Antibody mutants against ferrous iron transport protein A

The target is ferrous iron transport protein A from Bacillota: MELTALPIGESAIITGLKAKGSTRRRLLDLGMIPTTTVEAVRKSPAGDPVAYEVRGTIIALRSEESRLISVRQ

The starting antibody Fv, with VH and VL each numbered sequentially: VH: EVQLVQSGAEVKKPGESLKISCKGSGYTFIDLLVAWVRQMPGKGLEWMGHILPLLGATRYSPSFQGQVTISADKSITTAYLQWSSLKASDTAMYYCARMDGEDGPSLDYWGQGTLVTVSS VL: DIVMTQTPLSSPVTLGQPASISCRSSQSLQDGEGNNYLSWLQQRPGQPPRLLIYKGSNRFSGVPDRFSGSGAGTDFTLKISRVEAEDVGVYYCMQTIQIPYTFGGGTKVEIK

The predicted pose of the binder on its target:
Amino acid sequence: MELTALPIGESAIITGLKAKGSTRRRLLDLGMIPTTTVEAVRKSPAGDPVAYEVRGTIIALRSEESRLISVRQ
Amino acid sequence: EVQLVQSGAEVKKPGESLKISCKGSGYTFIDLLVAWVRQMPGKGLEWMGHILPLLGATRYSPSFQGQVTISADKSITTAYLQWSSLKASDTAMYYCARMDGEDGPSLDYWGQGTLVTVSS
Amino acid sequence: DIVMTQTPLSSPVTLGQPASISCRSSQSLQDGEGNNYLSWLQQRPGQPPRLLIYKGSNRFSGVPDRFSGSGAGTDFTLKISRVEAEDVGVYYCMQTIQIPYTFGGGTKVEIK
Repeated sequence: MELTALPIGESAIITGLKAKGSTRRRLLDLGMIPTTTVEAVRKSPAGDPVAYEVRGTIIALRSEESRLISVRQ
Repeated sequence: EVQLVQSGAEVKKPGESLKISCKGSGYTFIDLLVAWVRQMPGKGLEWMGHILPLLGATRYSPSFQGQVTISADKSITTAYLQWSSLKASDTAMYYCARMDGEDGPSLDYWGQGTLVTVSS
Repeated sequence: DIVMTQTPLSSPVTLGQPASISCRSSQSLQDGEGNNYLSWLQQRPGQPPRLLIYKGSNRFSGVPDRFSGSGAGTDFTLKISRVEAEDVGVYYCMQTIQIPYTFGGGTKVEIK
């Protein structure tokens, strides 16, 4: 599934990135590394962006970014 | 063409240090995990750990945590496995392998192996 | 840790006949979307392992269609429809649903 679909308070394991080139590099730099656990921590009042915890850091992603991250529970 | 080329065979004595290498080519090296896998003589395969070269981010099997160090040098597209003090029980074949992240983790391309022999 | 159990340990097979290798995991390797995080590797004598099957049933590039993977969850099978001389070696299953990644103990295929 896409990371965007992960419910608040739940965790998943990153399986891969759909992004290519510089976008892929940027997501990796943010710590969105395959095999890593990610948790959906908090949603903004409008529902976007969503705060995720990955590798001990909180990262805010908009849906256009989080849909590029494949996860599994 | 994707290739992983490992350093040559090693003959060592207990207590010596060792660093073996795995050079990747034919793909964007820093964007994919490199795993190290041990095969003891006549035995099966054991995942030791892996590294994402972009960040130097490592994961270790609990069986190997604290026993080896996995590292990478992005500038020469090379991953390393090293011991500070070898034991006779470290005698084995060591493989590096690339992990494909797009379709889920799988070890899709493998190096030729580095035979490490540790004997007193 | 997920324990991967392979049977048989040794599979002597007549040339041209089928071979079947079983892999059972101590926990489900399937996610909520039905993906199975199970790979099959072949190690020919004196060679490094090579990937045959990923995600339970997908053949990797360059792998002959006589190799097929099936199963789901905790029970997986690798089949070779017609064993050839080049198929001699040891076959391993590997799970990649969680760290530490673990392998089955291997199944030796040989021509009798």

Every structure described here, and every gain, loss or lack of change, is computed rather than measured.

Q: The starting design, our first baseline, has no reliably modelled position on the target. What does VH Glu102→Leu, in CDR-H3, do?

A: The mutant is predicted to bind worse. Its placement is also uncertain, so contacts cannot explain the decline.

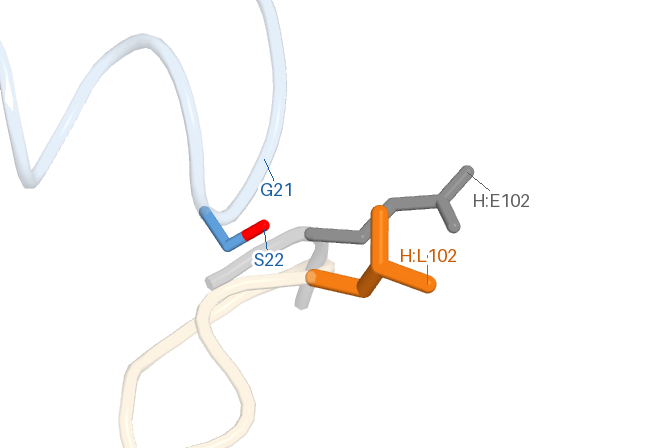
VH Glu102→Leu near target Gly21 and Ser22, with the old binder overlaid on the new pose (old side chain gray, new orange, target residues blue). The close-ups each come from a single predicted structure, whose polar contacts are dashed; only those that persist from model to model count as bonds in the text.

Q: What about VL Gly32→Thr, in CDR-L1, where the glycine's contacts are likewise unknown?

A: This is a far better predicted binder and becomes the baseline. The threonine rests against target Gln73, and their backbones share a hydrogen bond. Being less flexible than glycine, it may steady the loop for that pairing.

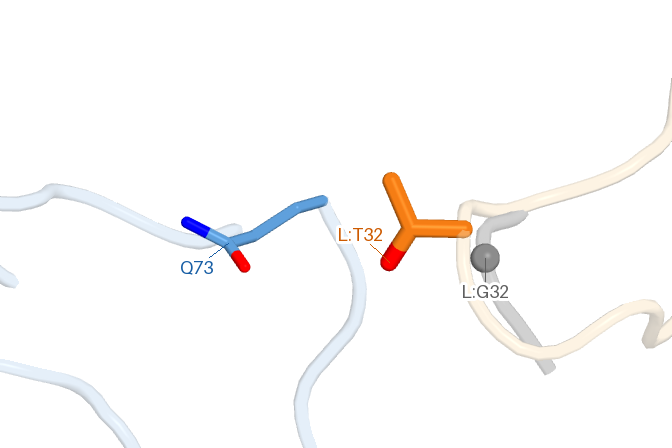
VL Gly32→Thr with target Gln73.

Q: VH Leu33, in CDR-H1, grazes target Pro34 and Thr35, while VH Leu52, in CDR-H2, lies against target Ile33. How does VH Leu33→Phe/Leu52→Ile fare?

A: It is predicted to bind far worse and no longer has a dependable placement. A bulky ring or shifted branching may fit this target loop poorly, but the two effects cannot be separated.

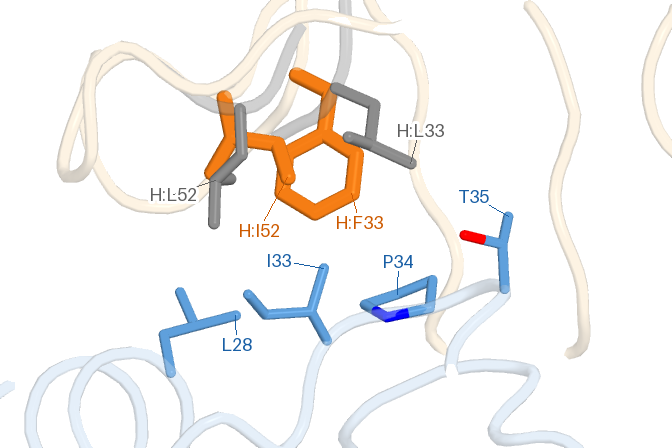
VH Leu33→Phe/Leu52→Ile with target Leu28, Ile33, Pro34 and Thr35.

Q: VH Asp31, in CDR-H1, touches the target's helical residues Arg24 and Leu28, and its backbone hydrogen-bonds to that arginine. What follows from VH Asp31→Glu?

A: Predicted binding is far better, and the mutation is kept. Glutamate forms salt bridges with target Arg24 and Arg25 and still touches Leu28. Its extra methylene probably lets the charge reach both arginines, outweighing the contacts that VH Arg59 and VL Ile99 lose with target Thr35.

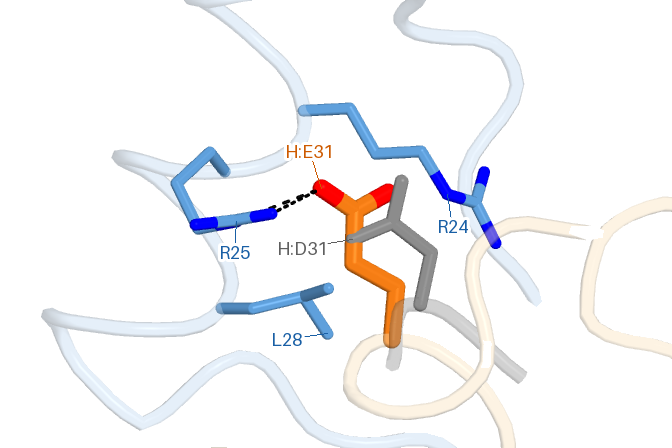
VH Asp31→Glu with target Arg24, Arg25 and Leu28.

Q: VH Leu32 only brushes target Arg24. VL Ile97, in CDR-L3, lies against target Arg72 and hydrogen-bonds to it through its backbone. What does VH Leu32→Glu/VL Ile97→Phe do?

A: The pair is predicted to bind better and joins the baseline. The glutamate adds a salt bridge to target Arg24, while the phenylalanine preserves isoleucine's contacts. The charge pairing is a plausible cause, though neither mutation is tested alone.

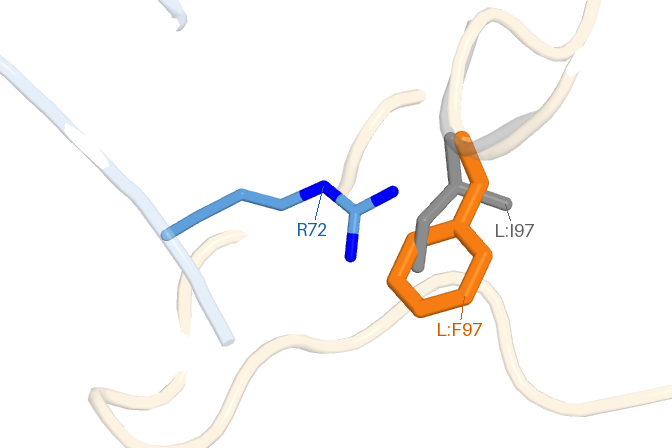
VL Ile97→Phe with target Arg72.

Q: VL Tyr37, in CDR-L1, sits against target Thr15 and Arg72. How does VL Tyr37→Arg compare?

A: It is a far poorer predicted binder. The arginine still touches target Thr15 but brings a positive charge close to target Arg72, which probably repels it. The backbone of VH Gly101 also loses its hydrogen bond to target Arg24.

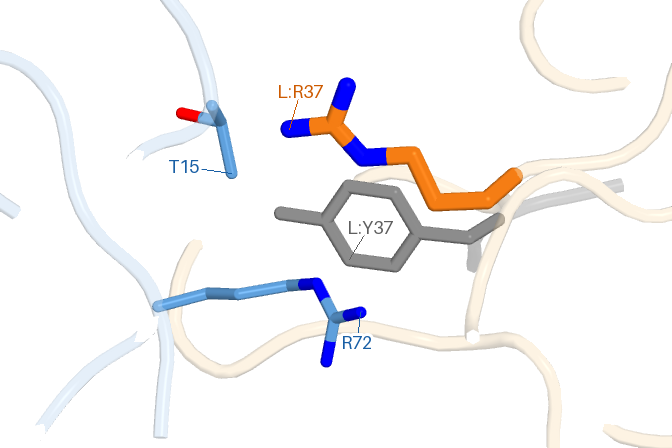
VL Tyr37→Arg with target Thr15 and Arg72.

Q: VH Glu31 pairs with target Arg24 and Arg25, and VL Thr32 with target Gln73. What happens with VH Glu31→Ser/VL Thr32→Leu?

A: This mutant is predicted to bind worse. The leucine retains threonine's contacts, but the serine merely skims target Arg24 and Leu28. Nearby, VH Leu52 gains contact with target Leu28, and VH Leu55 leaves target Ile33. Losing both salt bridges seems the likeliest cost, although it is not isolated.

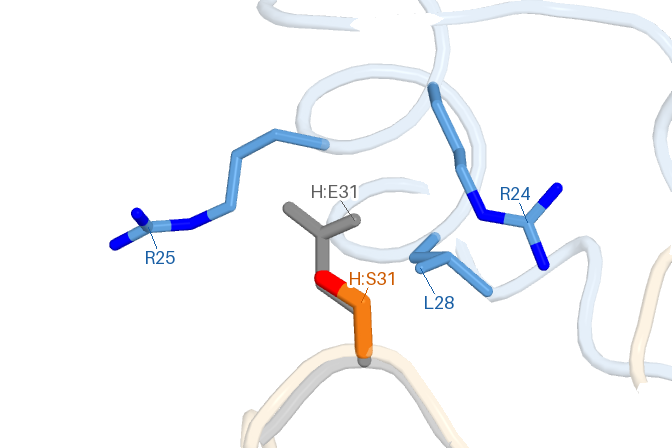
VH Glu31→Ser with target Arg24, Arg25 and Leu28.

Q: VH Leu33 now rests on target Pro34, and VL Phe97 on target Arg72. What comes of VH Leu33→Asn/VL Phe97→Tyr?

A: Predicted binding is about the same, so the baseline stays. The asparagine hydrogen-bonds to the backbone of target Pro34, the tyrosine adds a hydrogen bond to target Arg72, and VH His50 gains one to target Thr35. These bonds may only repay the cost of taking polar groups out of water.

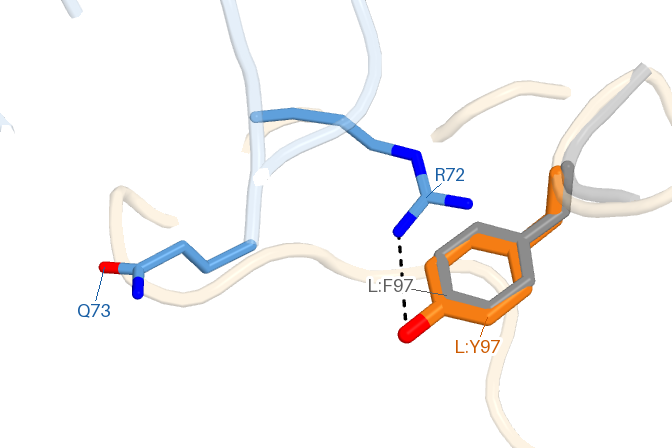
VL Phe97→Tyr with target Arg72 and Gln73.

Q: VL Glu33, in CDR-L1, touches target Met1 and hydrogen-bonds to its backbone. What is the effect of VL Glu33→Tyr?

A: The result is a poorer predicted binder. The ring lies against target Met1 and Arg72, but the hydrogen bond is gone. VL Thr32 also loses its hold on target Gln73, and VH Gly101 its bond to target Arg24, suggesting that the new packing disturbs the wider fit.

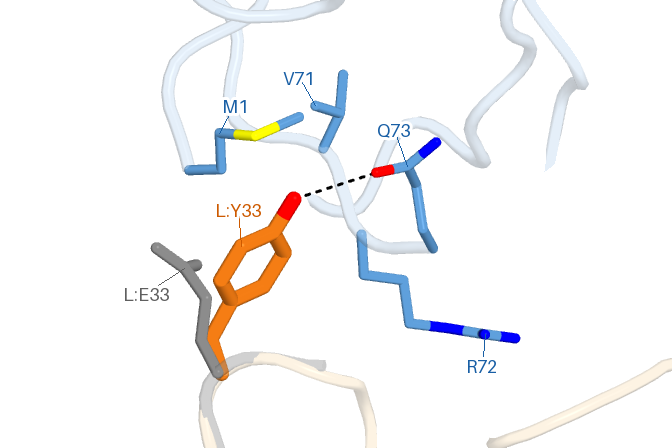
VL Glu33→Tyr with target Met1, Val71, Arg72 and Gln73.

Q: In the same loop, VL Asp31 lies against target Arg72. How does VL Asp31→Ile fare?

A: It is predicted to bind far worse. Isoleucine still touches the arginine, and VL Tyr37 and VL Ile99 gain contacts with target Thr15 and Thr35, respectively. However, VL Thr32 and VH Gly101 lose their hydrogen bonds to target Gln73 and Arg24, and VH Leu33 leaves target Pro34. A small acidic residue may suit both the loop's shape and the nearby positive charge.

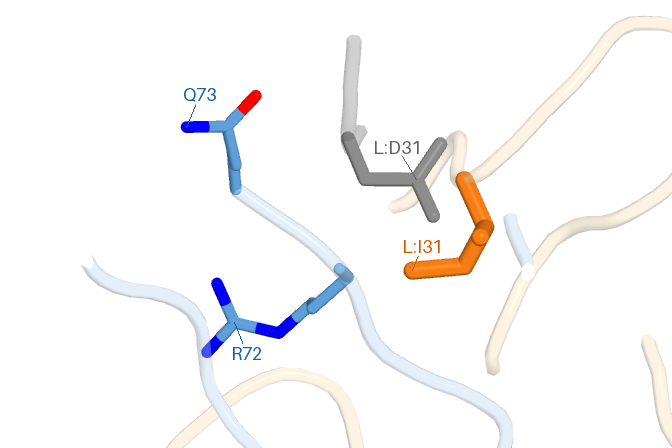
VL Asp31→Ile with target Arg72 and Gln73.

Q: In CDR-H2, VH Leu52 contacts target Ile33, and VH Arg59 hydrogen-bonds to the backbone of target Thr35. What does VH Leu52→Ala/Arg59→Asn do?

A: Predicted binding is far worse. The alanine still reaches target Ile33, but the asparagine hardly meets Thr35. VH Leu33 and VH Leu54 lose their packing against target Pro34 and Arg25, though VH Glu31 and VH His50 gain contacts. Shortening both side chains may leave this region poorly supported.

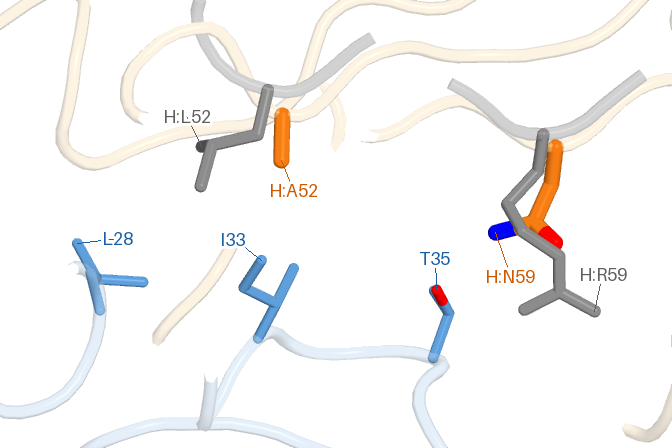
VH Leu52→Ala/Arg59→Asn with target Leu28, Ile33 and Thr35.

Q: VH Glu102 forms a salt bridge with target Lys20, and VL Tyr101, in CDR-L3, grazes target Thr35. What about VH Glu102→Thr/VL Tyr101→Gln?

A: This is a better predicted binder, and both mutations are carried forward. The threonine hydrogen-bonds to target Arg24, while the glutamine makes no lasting target contact. VH Leu33, VH Pro105 and VL Ile99 settle against target Ile33, Thr15 and Thr35, respectively. A closer fit may outweigh the lost salt bridge, but neither mutation can be credited alone.

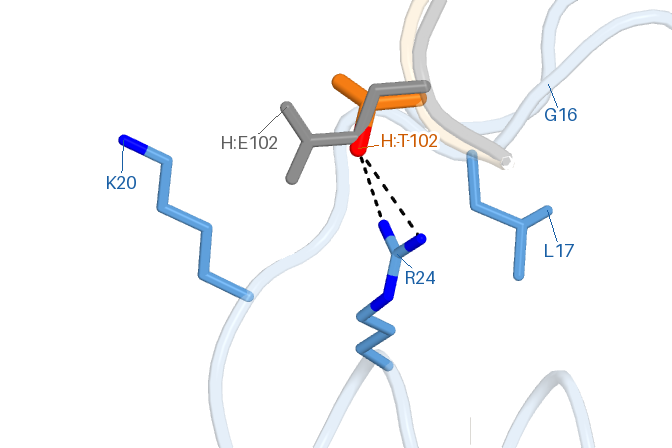
VH Glu102→Thr with target Gly16, Leu17, Lys20 and Arg24.

Q: VL Thr32 and VL Glu33 hydrogen-bond to the backbone at the target's two ends, Gln73 and Met1. How does VL Thr32→Ser/Glu33→Asp compare?

A: It is predicted to bind about as well, leaving the baseline in place. Aspartate keeps glutamate's contacts, while serine only brushes target Gln73. That backbone pairing therefore seems dispensable in this setting.

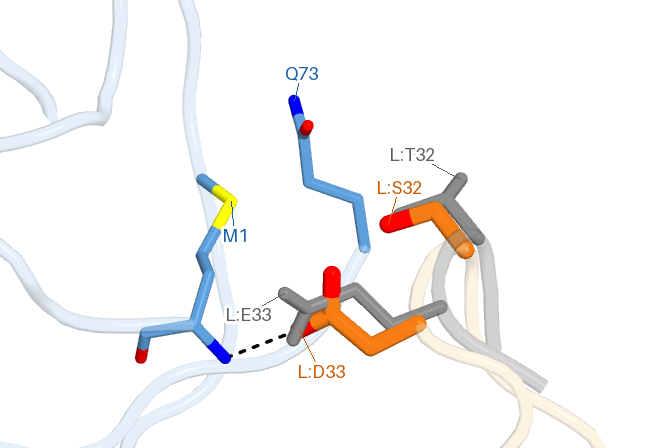
VL Thr32→Ser/Glu33→Asp with target Met1 and Gln73.

Q: In CDR-H3, VH Met99 lightly touches target Thr35, and VH Pro105 rests on target Thr15. What follows from VH Met99→Tyr/Pro105→Ser?

A: Predicted binding hardly changes, and the pair is not kept. The tyrosine lies against target Pro34 and Thr35. The serine hydrogen-bonds to the backbone of target Thr15, but VH Gly104 loses its own bond there, so gains and losses may cancel.

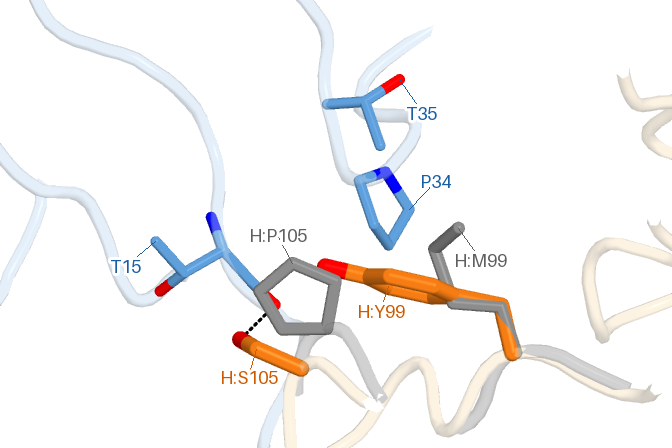
VH Met99→Tyr/Pro105→Ser with target Thr15, Pro34 and Thr35.

Q: VL Phe97 meets target Arg72 through packing and a hydrogen bond from its own backbone. What does VL Phe97→Leu do?

A: The mutant is a comparable predicted binder, and the baseline stands. Leucine keeps both interactions, although VH Pro105 loses contact with target Thr15. An aromatic ring appears unnecessary here.

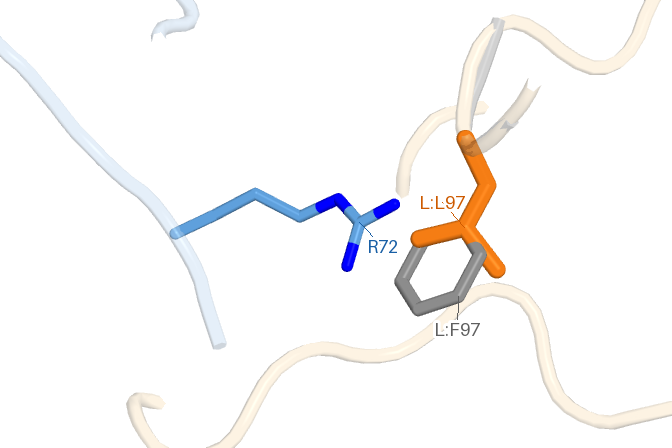
VL Phe97→Leu with target Arg72.

Q: Which design is best overall?

A: The one carrying VH Asp31→Glu/Leu32→Glu/Glu102→Thr and VL Gly32→Thr/Ile97→Phe/Tyr101→Gln. It is predicted to bind far better than the start, with a confidently modelled interface.

Its sequence: VH: EVQLVQSGAEVKKPGESLKISCKGSGYTFIEELVAWVRQMPGKGLEWMGHILPLLGATRYSPSFQGQVTISADKSITTAYLQWSSLKASDTAMYYCARMDGTDGPSLDYWGQGTLVTVSS VL: DIVMTQTPLSSPVTLGQPASISCRSSQSLQDTEGNNYLSWLQQRPGQPPRLLIYKGSNRFSGVPDRFSGSGAGTDFTLKISRVEAEDVGVYYCMQTFQIPQTFGGGTKVEIK

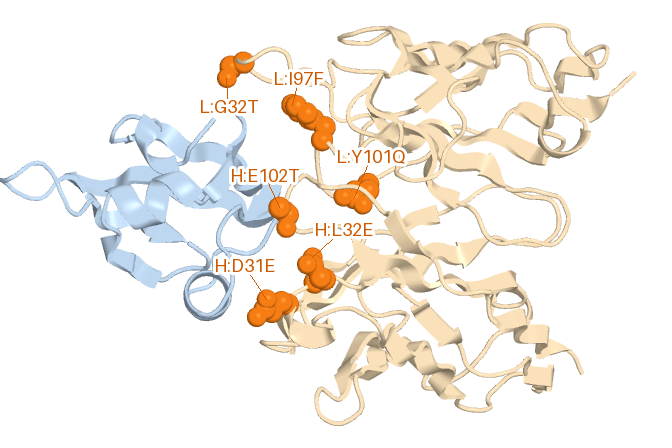
The whole final complex, with the target pale blue, the binder pale orange and side chains that differ from the start as orange spheres.

Q: What does this target want from a binder?

A: The predictions favor acidic side chains facing target Arg24 and Arg25: glutamate at VH 31 above all, and probably at VH 32. At VH 102, threonine serves in the best design, whereas leucine fares poorly in the starting one. Around target Leu28 and Ile33 to Thr35, the favored design uses VH leucines 33, 52, 54 and 55 and the long VH Arg59, while VH Gly101 and Gly104 pair with the target strand at Leu17 and Thr15.

Near target Arg72 and the chain ends, the predictions favor VL Asp31 and VL Tyr37, threonine over glycine at VL 32, and an acidic residue at VL 33. VL 97 accepts either a ring or leucine. They disfavor positive charge beside target Arg72, isoleucine at VL 31, tyrosine at VL 33, shortening VH 52 and 59 together, and combining phenylalanine at VH 33 with isoleucine at VH 52.